# Fitting an antibody to a charged, helical surface

How do you grip a surface where flexible lysines and arginines lie among exposed nonpolar side chains? Covering a charge strips away its water, and the new contacts have to repay that cost. We meet this problem on a largely helical face of our target, the MTTase N-terminal domain of tRNA-2-methylthio-N(6)-dimethylallyladenosine synthase from Desulforamulus reducens.

Here is the target: KLYLIQSFGCQMNERDAESLAGMLEDLGYCPTSAQEEADIILLNTCCVRETAESKVFGLLGRLRKLKVAKPDLILGVCGCMSQQEDAAKRIRRSFPFVDLIFGTHNIHELPRMIHQVQE

And here is our starting antibody Fv: VH: QVQLVQSGAEVKKPGASVKVSCKASGYTFTDYEINWVRQAPGQGLEWMGWIDPEDGDTDYAQKVQGRVTMTADTSTSTAYMDLRSLRSDDTAVYYCARQYYSEGSHYLDVWGQGTTVTVSS VL: DIVMTQTPLSLSVTPGQPASISCKSSQSLFYYGGKNYLYWYLQKPGQPPQLLIYEASNRASGVPDRFSGSGSGTDFTLKISRVEAEDVGIYYCMQDLVTPYTFGQGTKVEIK

Every structure and binding outcome here is computed, and none is measured. Binder residues carry H: or L: for the heavy or light chain, and target residues have no prefix. Numbering runs sequentially along each chain. Each step is compared with the parent sequence, meaning the best design so far.

## 1. H:G104D

It seems from the prediction that the H:G104D variant binds more strongly than the parent sequence. The glycine, in CDR-H3, only grazes S94 and F95, whereas aspartate forms a salt bridge with R93, a plausible source of the gain. Elsewhere, H:Y32 settles against S54 and H:E103 against F57, while H:H106 leaves G61. We carry this mutation forward.

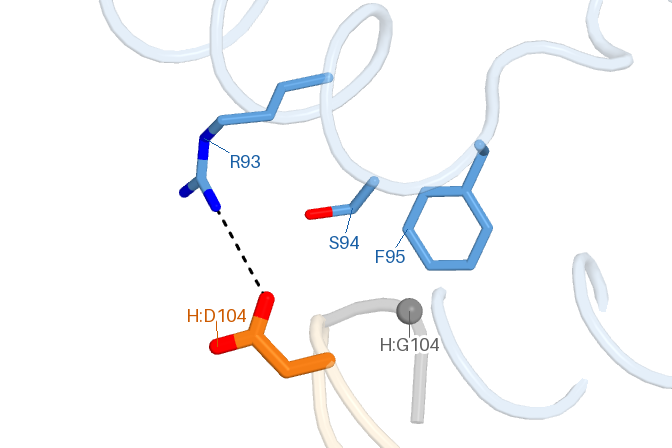
H:G104D beside R93, S94 and F95, with the old side chain gray, the new one orange and target residues blue. Here and below, any dashes link polar atoms that lie close in one sampled model; the discussion ignores those that don't recur across predictions.

## 2. L:Y37I

We make the mutation L:Y37I, and predicted binding declines. Both side chains rest against R64 from CDR-L1, but with isoleucine the backbone of L:L97 loses its hydrogen bond to that arginine. Perhaps the flat ring holds R64 in position better than a short, branched chain can. We keep tyrosine.

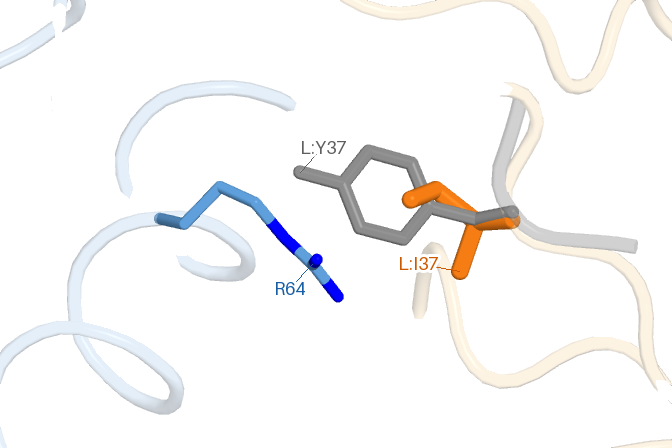
L:Y37I beside target residue R64.

## 3. H:D57G and H:Y101F

The variant with H:D57G and H:Y101F leaves predicted affinity about level. Glycine gives up a CDR-H2 salt bridge to R62, while phenylalanine in CDR-H3 lies against G58 as tyrosine does. The bridge and the hydroxyl look dispensable here, the bridge possibly because R62 has other acidic partners. The parent sequence stands.

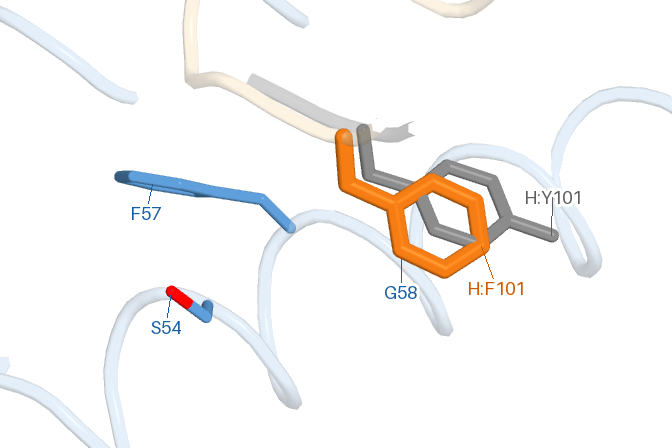
H:Y101F with S54, F57 and G58.

## 4. L:Y31V and L:L97N

For predicted binding, L:Y31V with L:L97N is severely detrimental. In the parent sequence, L:Y31 covers R64, V68 and F97, while L:L97 in CDR-L3 touches V68 and hydrogen-bonds to R64 through its backbone. The variant cannot be placed reliably on the target, so lost nonpolar packing is only a suspicion. We take neither mutation.

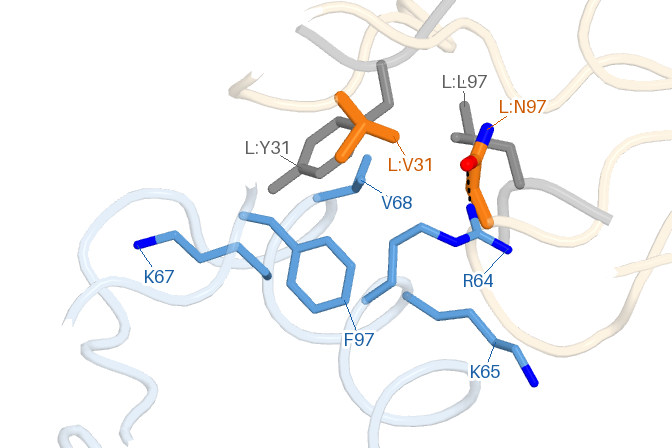
L:Y31V and L:L97N with R64, V68 and F97.

## 5. H:Y32A

Relative to the parent sequence, H:Y32A is expected to weaken binding. This CDR-H1 tyrosine leans on S54, and alanine makes no lasting contact with the target. A methyl group is probably too short to span the gap, so the ring stays.

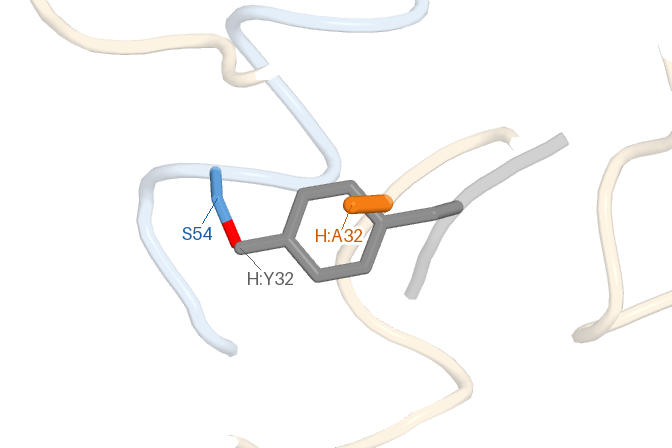
H:Y32A beside target residue S54.

## 6. L:G33D

The L:G33D variant seems, as modelled, to bind more strongly than the parent sequence. Glycine hardly reaches P96, but aspartate sits against it, and L:Y37 gains a hydrogen bond to R64. The new acid forms no salt bridge, so the benefit may come from a better-seated CDR-L1. We adopt it.

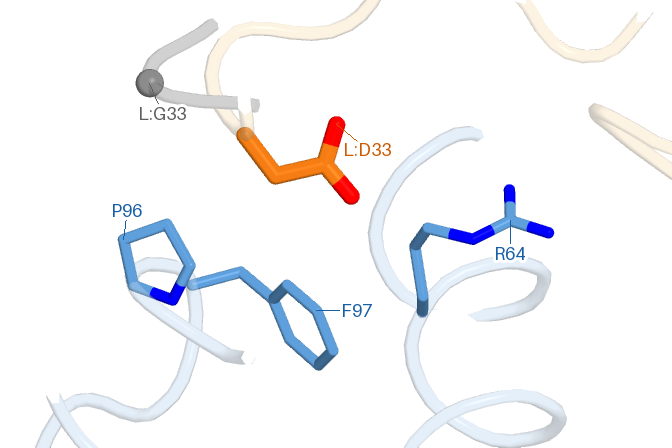
L:G33D with R64, P96 and F97.

## 7. H:Y32N and L:D96W

We introduce H:Y32N and L:D96W, and predicted binding falls steeply. Beforehand, H:Y32 only brushes S54, and the backbone of L:D96 hydrogen-bonds to R64. Afterward, we have no trustworthy arrangement to inspect. A bulky indole replacing an acid might crowd CDR-L3 against R64, but we cannot separate the two mutations. Both are dropped.

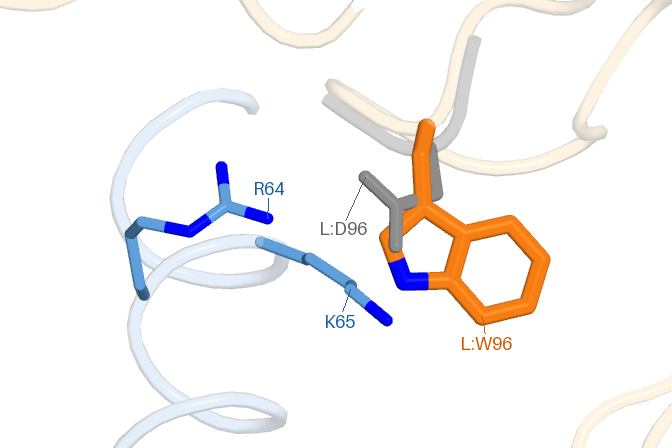
L:D96W with R64 and K65.

## 8. H:E54L and L:Y32K

The variant with H:E54L and L:Y32K gains predicted affinity. In CDR-H2, leucine surrenders the salt bridge to K55 but still lies along that lysine and also reaches F8. On the light chain, lysine keeps the tyrosine's contact with F97 and loses P96. The H:D104 bridge to R93 also disappears. Nonpolar contact with F8 may outweigh these losses, though either mutation could be responsible. Both go forward.

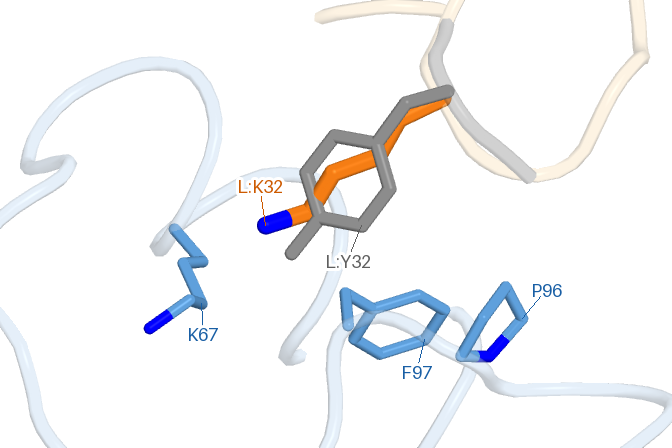
L:Y32K with K67, P96 and F97.

## 9. H:H106E

For computed binding, H:H106E is beneficial. This CDR-H3 histidine rests on G61, whereas glutamate forms salt bridges with R64 and K65. H:Y101 now takes up the G61 contact and hydrogen-bonds to K65. An acid within reach of neighbouring positive charges is a likely explanation, and it joins the parent sequence.

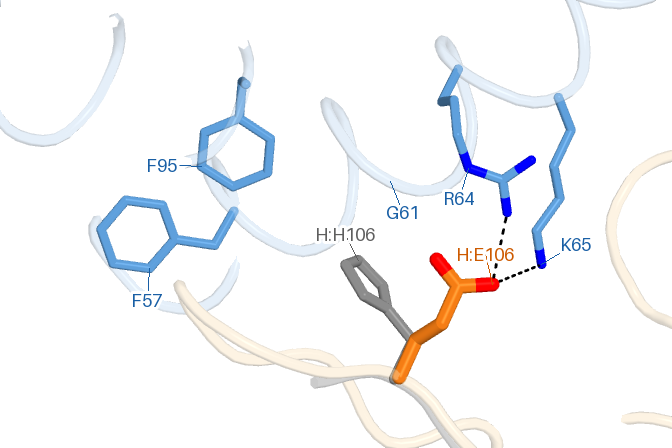
H:H106E with G61, R64 and K65.

## 10. H:E33D and L:Y31Q

Together, H:E33D and L:Y31Q are expected to harm binding. The shorter acid in CDR-H1 still pairs with R62. Glutamine, however, merely skims V68, where tyrosine covers R64, V68 and F97. L:K32 moves away from the like charge of K67 to touch P96 and hydrogen-bond to its backbone, apparently without making up the difference. We keep neither mutation.

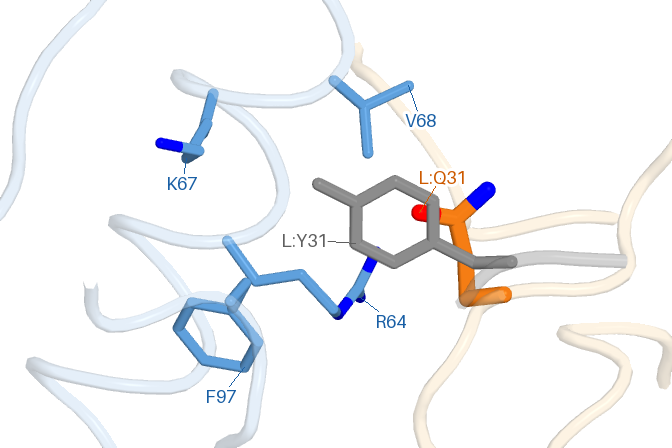
L:Y31Q with R64, K67, V68 and F97.

## 11. H:D31E and L:D33I

In the prediction, the variant with H:D31E and L:D33I seems to bind less strongly than the parent sequence. Glutamate lies against S54, where aspartate scarcely meets S54 or K55. Isoleucine preserves the P96 contact, and L:K32 parts from K67. These contacts do not explain the decline. We set the pair aside.

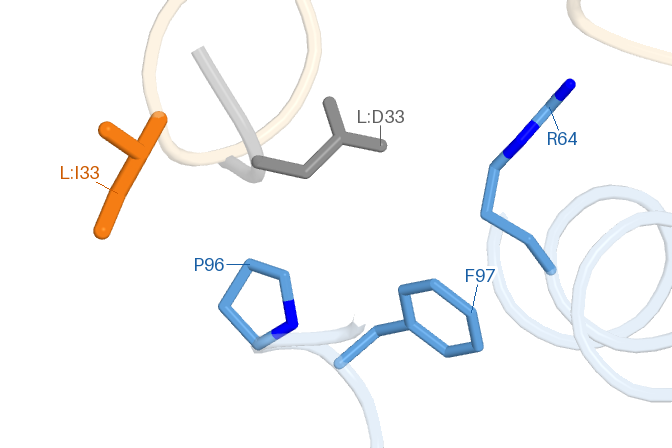
L:D33I with R64, P96 and F97.

## 12. H:E33D

Now we make H:E33D alone, and predicted binding is essentially unchanged. Either acid bridges to R62, and H:D57 picks up a bridge to it as well. Think back to step 10: since this mutation is tolerated alone, the loss there probably belongs to L:Y31Q. The parent sequence stands.

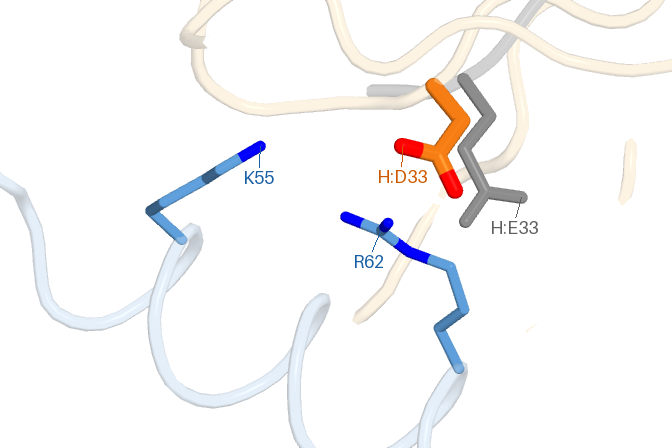
H:E33D with K55 and R62.

## 13. H:D31S

The H:D31S variant roughly matches the parent sequence in predicted affinity. Aspartate sits at the fringe of S54 and K55, and serine just grazes K55. This side chain appears to contribute little, even with a lysine nearby. We stay with aspartate.

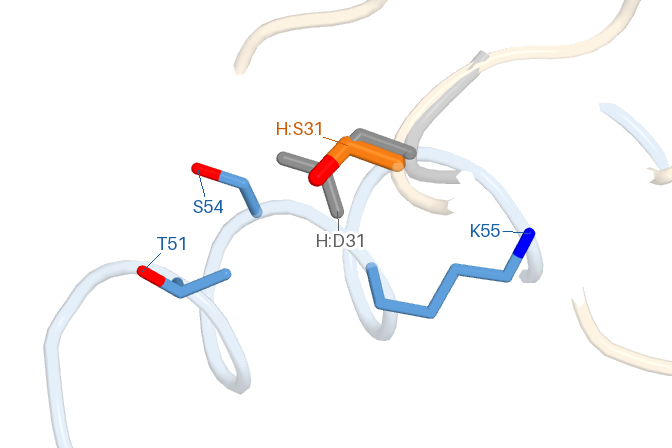
H:D31S with T51, S54 and K55.

## 14. H:L54W and H:E103D

For modelled binding, H:L54W with H:E103D is about neutral. Tryptophan touches F8 and K55, as leucine does. The shortened CDR-H3 acid keeps F57, the R90 bridge and the backbone hydrogen bond to S94. It gains F95 but loses the R93 bridge and its packing against R90. Meanwhile, H:D55 replaces H:E33 in bridging to R62. Gains and losses may cancel, and we leave the parent sequence alone.

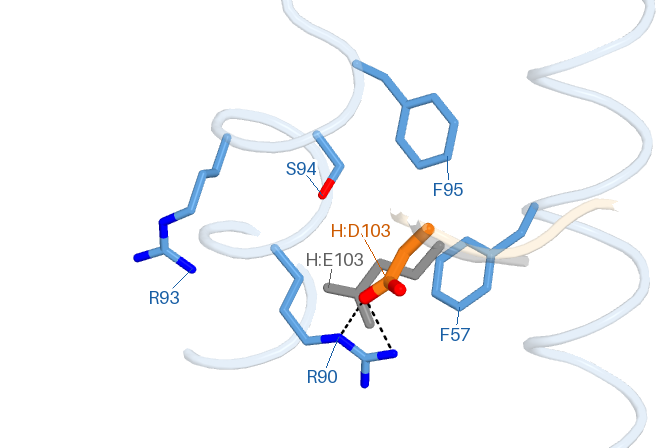
H:E103D with F57, R90, R93, S94 and F95.

## 15. H:L54W and H:D57E

Relative to the parent sequence, H:L54W with H:D57E is expected to strengthen binding. Here tryptophan extends beyond F8 and K55 to Q6 and L59. H:D57 is barely in reach of Q35 and R62, while glutamate lies against R62, although near the like charge of E36. H:D55 again takes over the R62 bridge from H:E33, and hydrogen bonds form from the H:D31 backbone to K55 and from H:Q99 to K65.

Broader packing may help, but the same tryptophan brings no net gain in step 14, so we credit the pair and keep both.

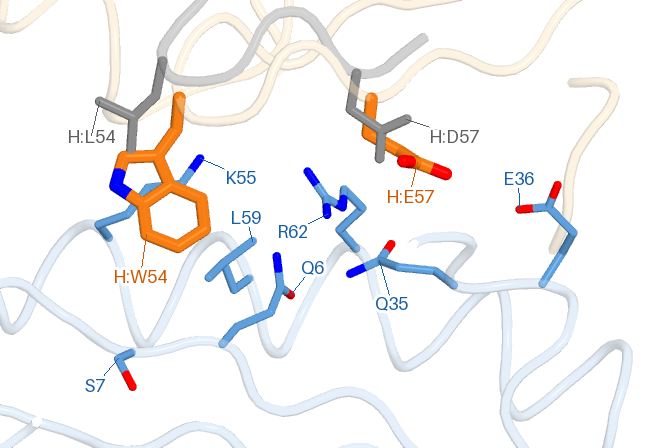
H:L54W and H:D57E with Q6, E36, K55, L59 and R62.

## 16. L:Y31L and L:D33E

It seems that the variant with L:Y31L and L:D33E has weaker computed binding than the parent sequence. Leucine holds R64 and V68 but misses F97, while glutamate touches P96 as aspartate does. L:K32 also leaves F97 and moves away from K67. Uncovering F97 is a plausible cost, though neither mutation is tested alone. We take neither.

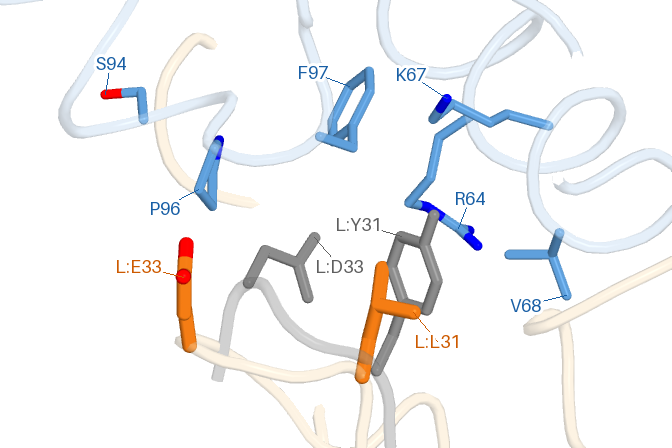
L:Y31L and L:D33E with R64, V68, P96 and F97.

## What this target wants

The best design overall comes from step 15 and is predicted to bind far better than the start. It carries H:E54W, H:D57E, H:G104D, H:H106E, L:Y32K and L:G33D.

Here is its sequence: VH: QVQLVQSGAEVKKPGASVKVSCKASGYTFTDYEINWVRQAPGQGLEWMGWIDPWDGETDYAQKVQGRVTMTADTSTSTAYMDLRSLRSDDTAVYYCARQYYSEDSEYLDVWGQGTTVTVSS VL: DIVMTQTPLSLSVTPGQPASISCKSSQSLFYKDGKNYLYWYLQKPGQPPQLLIYEASNRASGVPDRFSGSGSGTDFTLKISRVEAEDVGIYYCMQDLVTPYTFGQGTKVEIK

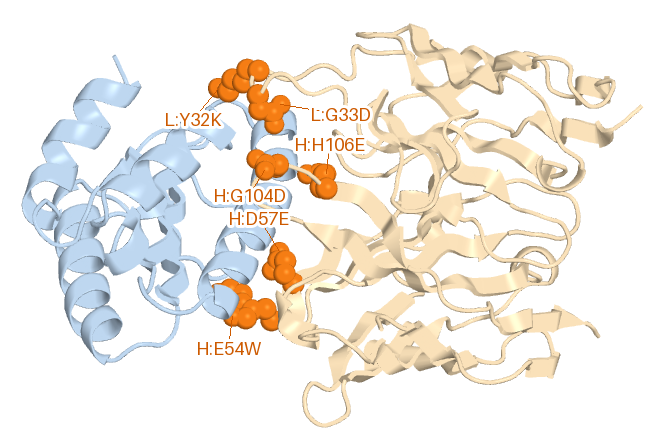
The whole final complex, with the target pale blue, the binder pale orange and side chains that differ from the start as orange spheres.

The predictions favor acids placed where they can reach the target's positive charges. H:D52 pairs with K55 and R62, H:D55 with R62, H:E103 with R90 and R93, H:E106 with R64 and K65, and L:D96 with K65. They also prefer H:D104 and L:D33 to glycine, although neither forms a salt bridge in the final complex.

Around those charges, they favor broad rings: L:Y31 across R64, V68 and F97, L:Y37 against R64, and H:W54, in company with H:E57, over Q6, F8, K55 and L59. H:W50, H:Y101 and L:Y101 add further aromatic contact, while L:L97 and L:V98 cover V68.

There is room for a shorter acid at H:E33 or a serine at H:D31. What the predictions advise against is trading the tyrosines L:Y31, L:Y37 and H:Y32 for smaller side chains and, on the less certain evidence of paired mutations, putting bulk at L:D96 or a polar side chain at L:L97.